# Fitting a nanobody to a HicB family protein

How do you bind a surface where oily side chains sit beside charged ones? Covering leucine and phenylalanine is usually favorable, but covering an acid strips away water that a polar partner must replace. A mostly helical site on a Ruminococcus HicB family protein, a predicted nuclease of the RNase H fold, poses this problem.

The target sequence: MAKYAYPAIFKAEKSGYSVSFPDISGCFTQGDTLEEAKDNSKDALCLMLYDIEEKGEAIPEVSKLKEIQAKCKDIACIINCDTSEYRSHFKKLGLH

The starting nanobody: QVQLVESGGGLVQAGGSLRLSCTASGRTSSIRSRAWFRQAPGKEREFLATVLKAIDMEYYMDSVKGRFTISRDKGKNTVYLQMDSLKPEDTAVYYCTADAFGDDDIEYWGQGTQVTVSS

This is the structural model for those sequences.
């Protein structure tokens, strides 16, 4: 079982939020509300980390939330995920 | 409490194309993935492709890679399966699914749409 926690940045847009993970290259998502953006960010993080695990690549180092928040005016918070969830889902579909 | 309605099936000649649509209605906010399956006569249901809500990342079975493309219309709760270079062995009932990752079984299935590929 692999559980992770990474800081995410939530940037307010015209009609919602865009989300990025400073430590996870290419990991982006969005939501119409902050709550939706947070929910989607969990899935986005989890999928990207699942892919890293499956490829056998090194898990990215985690930046400190304080340092991330100091560099921007956007909302920053820690997002938790458990990659076993996606592993179970792909098993359910019949992927091996 | 999610309803899935497939459309776009039909008869097509080998080498041709079809685009299937699947529109979701009801309480769709908890849905985390959408997928397509098919079942040919006398065979088990076969997974084809999936797309995840949070990231536009798609997974395909090898047998359909390069020929089938899953996509979605974010504003309409609709997913598509573009099927190109169709072969007679693609003849089957095609189902769309939706899942919230809550159970061991896939939660929601459409009624199915028939695709028949003639040689």
């Amino acid at each position: 079982m692999a559980k992770y926690a990474y800081p995410a940045i939530f940037k307010a847009e015209k009609s919602g939020y865009s989300v990025s993970f400073p430590d996870i290259s290419g990991c982006f998502t969005q939501g119409d509300t902050l709550e939706e953006a947070k929910d989607n960010s969990k899935d986005a993080l989890c999928l990207m980390l699942y892919d890293i695990e499956e490829k056998g690549e090194a898990i990215p180092e985690v930046s400190k939330l304080k340092e991330i928040q100091a560099k921007c005016k956007d909302i920053a918070c820690i997002i938790n995920c458990d990659t076993s969830e996606y592993r179970s889902h792909f098993k359910k579909l019949g992927l091996h | 409490q999610v309803q899935l309605v497939e459309s776009g099936g039909g008869l097509v000649q080998a080498g041709g194309s079809l685009r299937l649509s699947c529109t979701a209605s009801g309480r769709t906010s908890s849905i985390r993935s959408r997928a397509w399956f098919r079942q040919a006569p006398g065979k088990e249901r076969e997974f084809l492709a999936t797309v995840l809500k949070a990231i536009d990342m798609e997974y395909y079975m090898d047998s359909v890679k390069g020929r089938f493309t899953i996509s979605r219309d974010k504003g309409k709760n609709t997913v598509y399966l573009q099927m190109d270079s169709l072969k007679p062995e693609d003849t089957a009932v095609y189902y769309c699914t939706a899942d919230a990752f809550g159970d061991d079984d896939i939660e929601y299935w459409g009624q199915g749409t028939q695709v028949t590929v003639s040689s």

All structures and changes in binding described here are predictions, not measurements. Residues are numbered sequentially along each chain, not by an antibody scheme, and each trial starts from the best design so far.

## Trial 1: arginine 32 to histidine, aspartate 99 to lysine

The binder's Arg32, in the CDR1 loop, forms salt bridges with target Asp43 and Glu85. Its Asp99, in CDR3, hydrogen-bonds to target His89 and pairs with Lys92.

The computed result is weaker binding, with no reliable pose. Shortening one charged side chain and reversing the other's charge probably sacrifices those salt bridges.

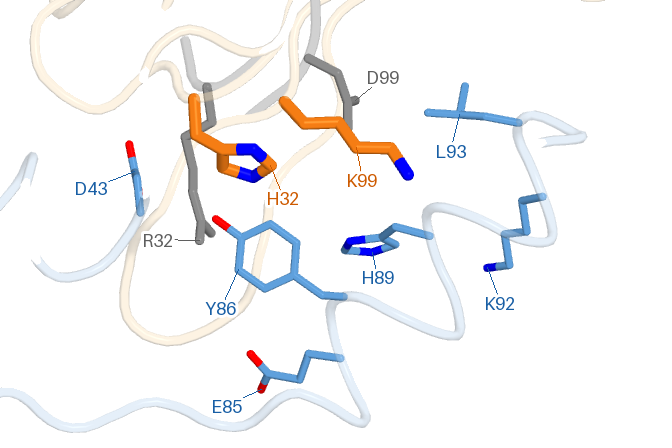
Arginine 32 to histidine and aspartate 99 to lysine, with old side chains gray, new ones orange, and target residues including Asp43, Glu85 and Lys92 blue. Only one of the repeated predictions is pictured each time, with dashes for its possible hydrogen bonds; the text counts only contacts that most of the models share.

## Trial 2: leucine 52 to valine, phenylalanine 101 to glutamate

Leu52 in CDR2 rests against target Leu47 and Tyr86, while Phe101 in CDR3 lies against target Glu85, Tyr86 and His89.

This variant's predicted affinity is lower than the starting design's. Its placement is uncertain, but valine may fall short of its neighbors, and glutamate may repel Glu85.

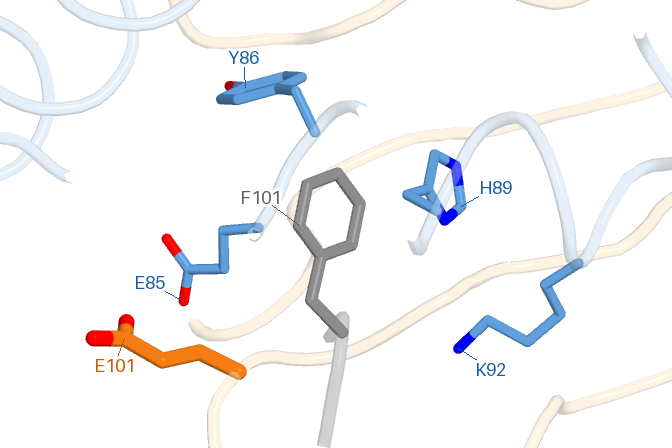
Phenylalanine 101 to glutamate, overlaid on the earlier pose near target Glu85, Tyr86 and His89.

## Trial 3: tyrosine 59 to histidine, aspartate 99 to lysine

Tyr59 in CDR2 contacts target Leu47 and Phe90, and binder Asp99 engages target His89 and Lys92.

Modelled affinity declines, and no clear pose emerges. Histidine offers less nonpolar surface and lysine could repel Lys92, so either might be responsible.

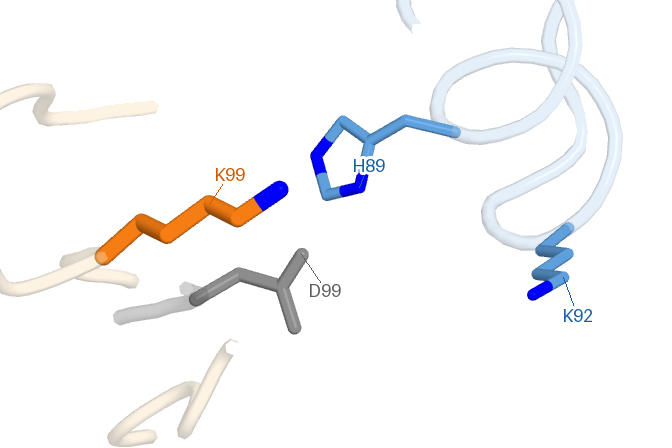
Aspartate 99 to lysine, beside target His89 and Lys92.

## Trial 4: lysine 53 to aspartate, aspartate 103 to tryptophan

Lys53 in CDR2 only grazes target Glu36 and Asn40. Asp103 in CDR3 has a backbone hydrogen bond with target Lys92.

Binding is computed to weaken. Without a dependable structure the cause stays open, though an acid near Glu36 is a plausible liability.

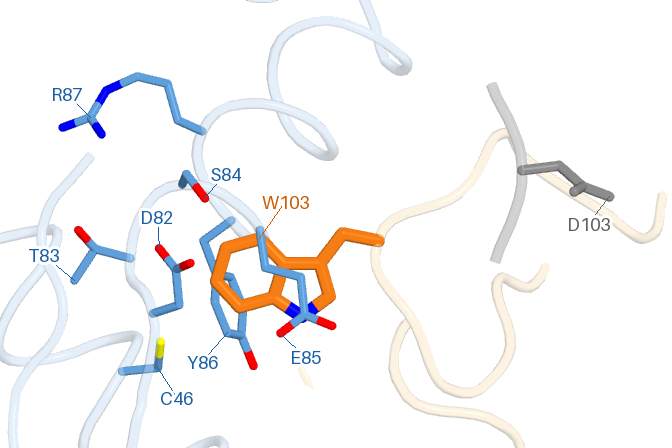
Aspartate 103 to tryptophan, overlaid on the earlier pose near target Asp82, Glu85 and Tyr86.

## Trial 5: leucine 52 to tyrosine, isoleucine 55 to asparagine

Both substitutions add polar groups to CDR2, where Leu52 touches target Leu47 and Tyr86, and Ile55 covers target Ala44, Leu47 and Met48.

Predicted affinity is far higher, and both carry forward. Tyr52 lies against target Leu47, His89 and Phe90 and hydrogen-bonds to His89, which loses its bond to binder Ser33. Asn55 makes only glancing contact. The larger ring seems the likelier source of the gain, but neither change is tested alone.

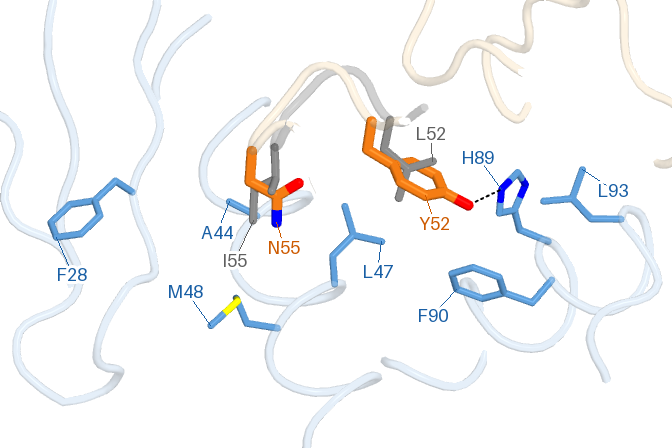
Leucine 52 to tyrosine and isoleucine 55 to asparagine, among target Ala44, Leu47, His89 and Phe90.

## Trial 6: aspartate 99 to glutamate, phenylalanine 101 to histidine

In the best design so far, Asp99 pairs with target Lys92, and Phe101 leans on target Tyr86 and His89.

Modelled affinity improves, and both substitutions stay. Glu99 hydrogen-bonds to target His89, and His101 meets target Asp39. Binder Tyr59 gains contact with target Leu47, and framework Met61 with target Gly94 and Leu95, while binder Thr50 and Tyr52 release target Leu93 and His89, respectively. The benefit may come from this wider resettling.

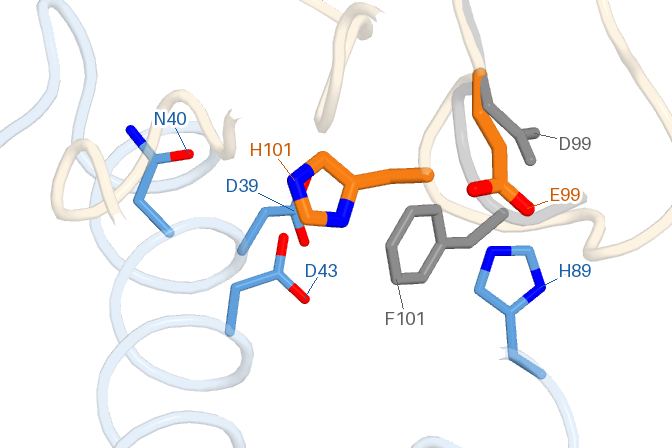
Aspartate 99 to glutamate and phenylalanine 101 to histidine near target Asp39 and His89, with the old binder overlaid on the new pose.

## Trial 7: arginine 32 to tyrosine, alanine 54 to glutamine

Binder Arg32 pairs with target Asp43 and hydrogen-bonds to Tyr86. Ala54 in CDR2 nestles against target Asn40, Asp43 and Ala44, with a backbone hydrogen bond to Thr29.

Computed binding is far weaker, with no convincing pose. Tyrosine cannot keep the salt bridge, and glutamine may not fit alanine's niche.

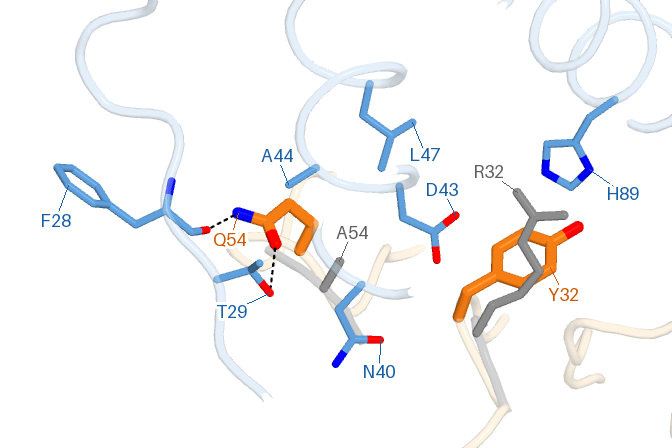
Arginine 32 to tyrosine and alanine 54 to glutamine, near target Thr29, Asn40 and Asp43.

## Trial 8: tyrosine 52 to arginine, asparagine 55 to aspartate

The binder's Tyr52 sits on target Leu47 and Phe90, and its Asn55 touches target Ala44.

Expected affinity is far lower than that of the best design so far. The geometry is unresolved, but placing charges against these nonpolar residues probably costs too much hydration.

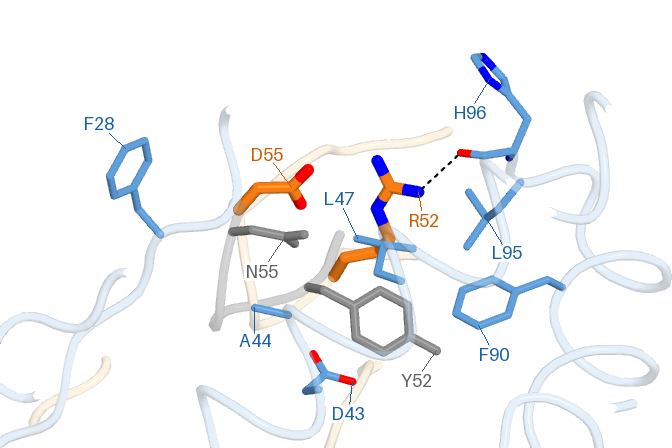
Tyrosine 52 to arginine and asparagine 55 to aspartate, near target Ala44, Leu47 and Phe90.

## Trial 9: methionine 57 to lysine, glutamate 58 to threonine

Neither of these CDR2 residues holds a steady contact with the target at this stage.

Predicted affinity improves, and both substitutions are kept. Lys57 lies along target Leu47 and Met48 and forms a salt bridge with Asp51, while Thr58 finds no lasting partner. Lysine's oily stem and charged tip seem suited to this mixed patch, although removing a glutamate from a loop facing acids could also help.

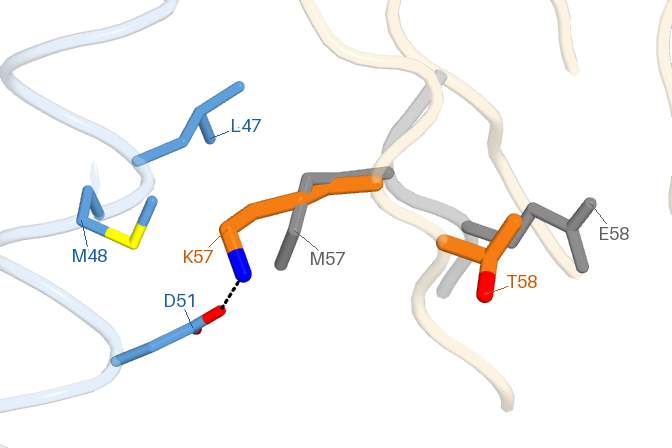
Methionine 57 to lysine and glutamate 58 to threonine, with target Leu47, Met48 and Asp51.

## Trial 10: tyrosine 52 to leucine, tyrosine 59 to asparagine

Both binder tyrosines contact target Leu47 and Phe90. Tyr59 now also touches target Tyr50 and hydrogen-bonds to Asp51.

The computed outcome is much weaker binding. No trustworthy pose results, but the smaller side chains presumably leave the nonpolar patch poorly covered.

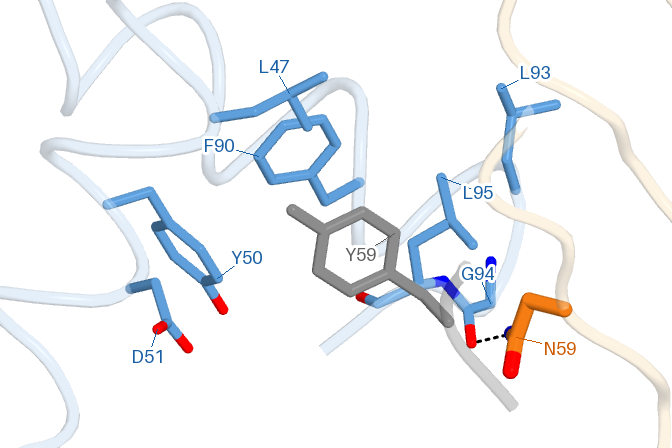
Tyrosine 59 to asparagine, near target Leu47, Tyr50, Asp51 and Phe90.

## Trial 11: lysine 53 to alanine, alanine 54 to leucine

Binder Lys53 now forms a salt bridge with target Glu36, and neighboring Ala54 remains tucked against target Asn40, Asp43 and Ala44.

Modelled affinity is far lower, and the arrangement is uncertain. Losing the charge pair and crowding the niche are both reasonable explanations.

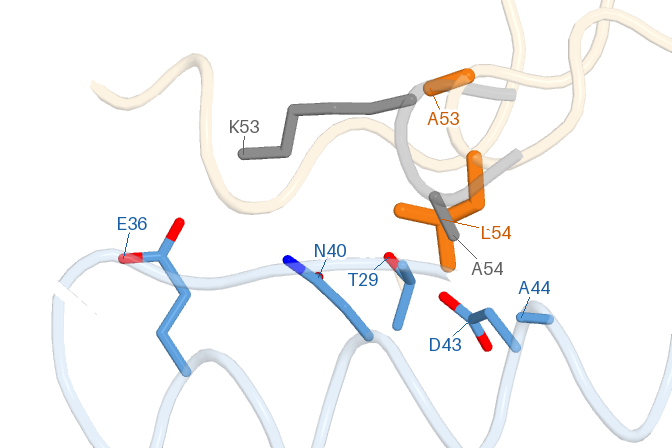
Lysine 53 to alanine and alanine 54 to leucine, near target Glu36, Asn40 and Ala44.

## Trial 12: asparagine 55 to threonine, tyrosine 59 to leucine

Binder Asn55 brushes target Phe28, Ala44 and Leu47, while binder Tyr59 spans target Leu47, Tyr50, Asp51 and Phe90.

Predicted affinity declines steeply. Thr55 touches Ala44, and binder His101 gains a hydrogen bond to target Asp43, but Leu59 reaches only target Phe90 and Leu95. Losing tyrosine's breadth and its bond to Asp51 probably outweighs those gains.

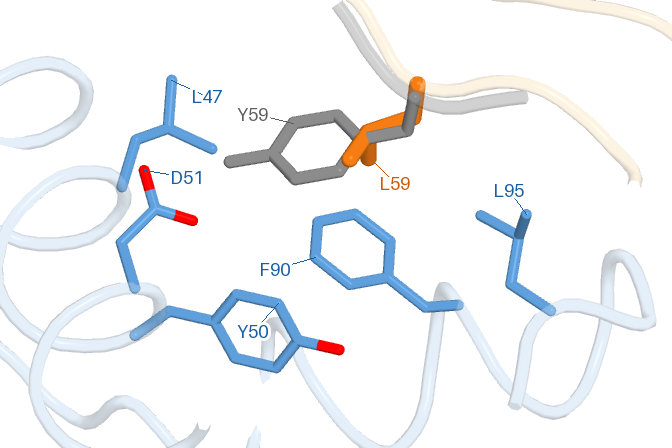
Tyrosine 59 to leucine, with target Asp51, Phe90 and Leu95.

## Trial 13: arginine 32 to tyrosine, tyrosine 59 to phenylalanine

The binder's Arg32 bonds with target Asp43 and Tyr86, and its Tyr59 with target Asp51.

Binding is computed to be far weaker. Tyr32 touches Tyr86 and hydrogen-bonds to target His89, while Phe59 contacts only target Leu95. The salt bridges to target Asp43 and Glu36 disappear, suggesting that the new contacts cannot replace the charge pairs and the hydroxyl.

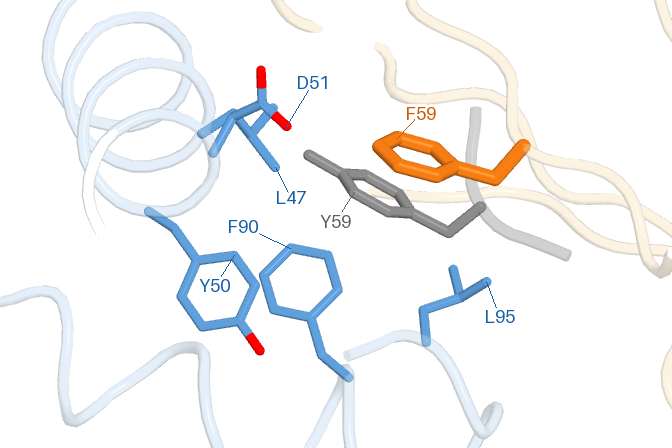
Tyrosine 59 to phenylalanine, with target Leu47, Asp51 and Leu95.

## Trial 14: tyrosine 52 to arginine, tyrosine 59 to phenylalanine

These binder rings share target Leu47 and Phe90, with Tyr59 also bonding to target Asp51.

Expected affinity is much lower, with no settled pose. As in trial 8, arginine may suit the oily patch poorly, and phenylalanine lacks a hydroxyl for Asp51.

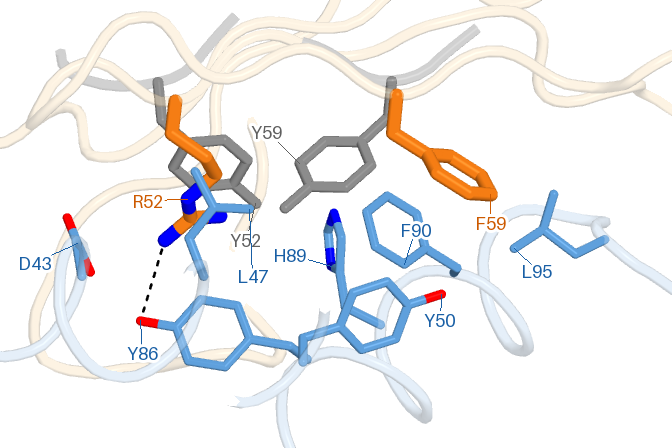
Tyrosine 52 to arginine and tyrosine 59 to phenylalanine, around target Leu47, Tyr50 and Phe90.

## Trial 15: alanine 54 to threonine, lysine 57 to tryptophan

Binder Ala54 holds the backbone hydrogen bond to target Thr29. Binder Lys57 crosses target Leu47 and Met48 to pair with Asp51.

Modelled affinity falls sharply. Trp57 makes broad contact and hydrogen-bonds to Asp51, but the salt bridge is gone, as is binder Tyr59's bond to that acid. Thr54 loses the link to Thr29. Added bulk appears to displace useful polar interactions.

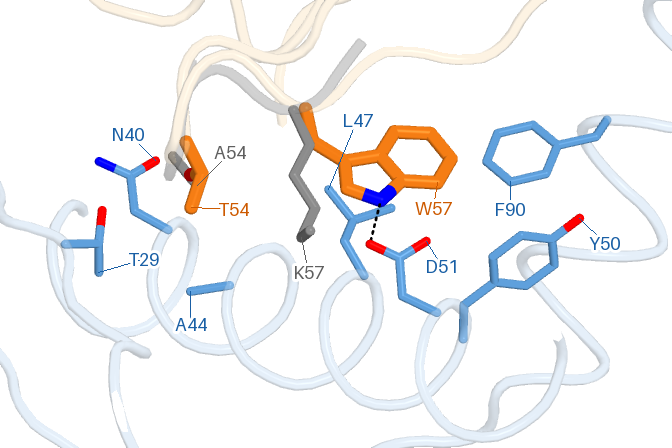
Alanine 54 to threonine and lysine 57 to tryptophan, near target Thr29, Leu47 and Asp51.

## Trial 16: tyrosine 52 to phenylalanine, alanine 54 to serine

The binder loses a hydroxyl from Tyr52, on target Leu47 and Phe90, and gains one at Ala54, against target Asn40, Asp43 and Ala44.

Computed binding is weaker. Phe52 keeps the ring's contacts, and Ser54 retains the bond to target Thr29 while adding one to Ala44's backbone. Ser54 no longer touches Asp43, and binder Arg32 loses its bond to target Tyr86, but the contacts do not clearly explain the decline.

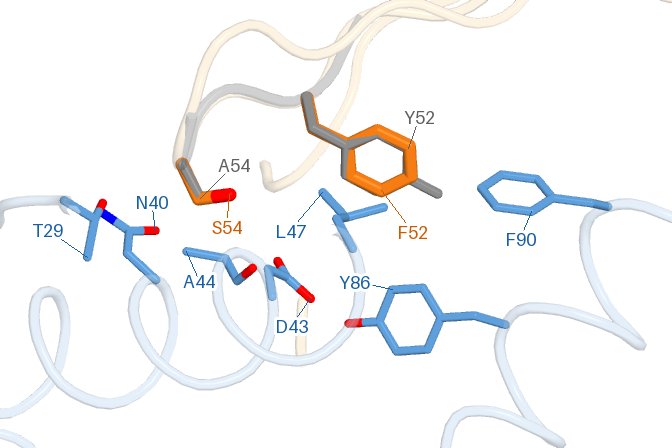
Tyrosine 52 to phenylalanine and alanine 54 to serine, with target Thr29, Ala44, Leu47 and Phe90.

## Trial 17: arginine 32 to proline, tyrosine 59 to phenylalanine

Binder Arg32 and Tyr59 supply polar partners for target Asp43 and Asp51, respectively.

Predicted affinity is far below that of the best design so far. Pro32 scarcely reaches Asp43, and binder Lys57 slips off target Leu47 and Met48. Phe59 still covers target Leu47, Tyr50 and Phe90, so the missing polar bonds are a likely cause, though proline may also distort CDR1.

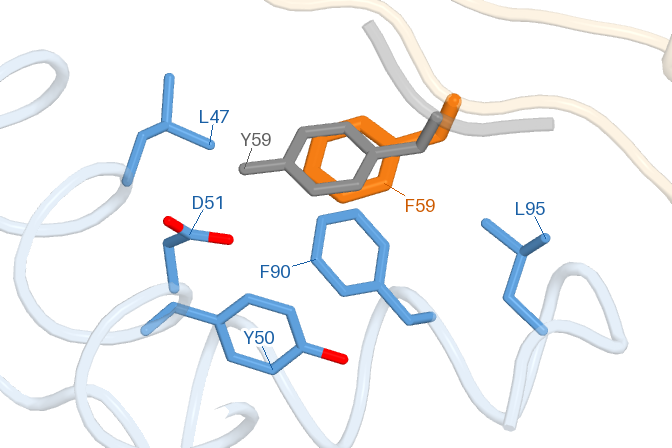
Tyrosine 59 to phenylalanine, among target Leu47, Tyr50, Asp51 and Phe90.

## Trial 18: tyrosine 52 to alanine, tyrosine 59 to lysine

Both binder rings rest on target Leu47 and Phe90, and Tyr59 hydrogen-bonds to target Asp51.

Modelled affinity shows a large decline. Lys59 forms a salt bridge with Asp51, but Ala52 hardly reaches Leu47, and binder Lys57 loses target Leu47 and Met48. A new charge pair apparently cannot repay so much lost nonpolar contact.

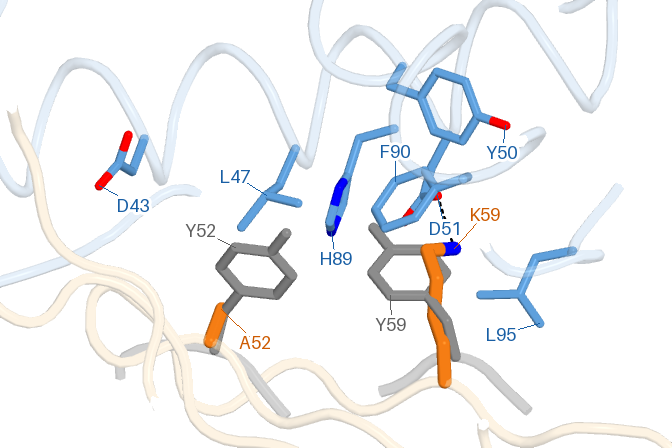
Tyrosine 52 to alanine and tyrosine 59 to lysine, with target Leu47, Asp51 and Phe90.

## What this target wants from a binder

The best design overall comes from trial 9 and is predicted to bind far more tightly than the start. It combines leucine 52 to tyrosine, isoleucine 55 to asparagine, methionine 57 to lysine, glutamate 58 to threonine, aspartate 99 to glutamate and phenylalanine 101 to histidine.

Its sequence: QVQLVESGGGLVQAGGSLRLSCTASGRTSSIRSRAWFRQAPGKEREFLATVYKANDKTYYMDSVKGRFTISRDKGKNTVYLQMDSLKPEDTAVYYCTAEAHGDDDIEYWGQGTQVTVSS

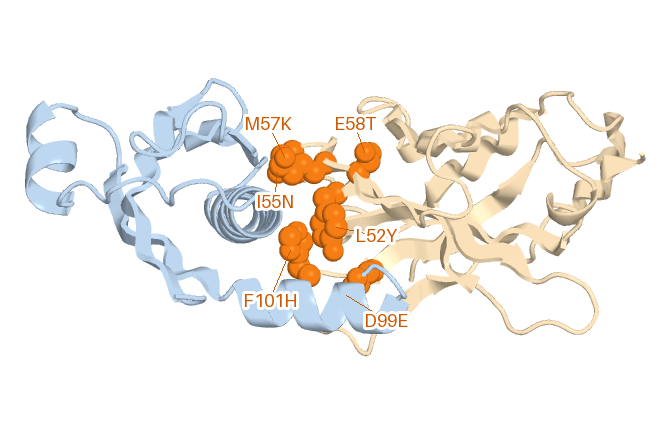
The final complex, with the target pale blue, the binder pale orange and side chains that differ from the start as orange spheres.

The predictions favor a CDR2 that covers nonpolar surface while satisfying the acids beside it. That means tyrosines at binder positions 52 and 59 over target Leu47 and Phe90, a lysine at 57 joining Tyr59 on target Asp51, and a small alanine at 54, where the backbone meets target Thr29.

Around this core, they favor positive binder residues at 32 and 53, opposite target Asp43 and Glu36. In CDR3, polar Glu99 and His101 hydrogen-bond to target His89 and Asn40, respectively. The nonpolar framework residues Phe37, Phe47 and Met61 cover the target from Leu93 to Leu95.

The predictions disfavor variants that enlarge binder Ala54, replace either central tyrosine, remove those positive charges or put lysine at 99. Because every substitution comes with a partner, these preferences are inferences from pairs, strongest where different pairs point the same way.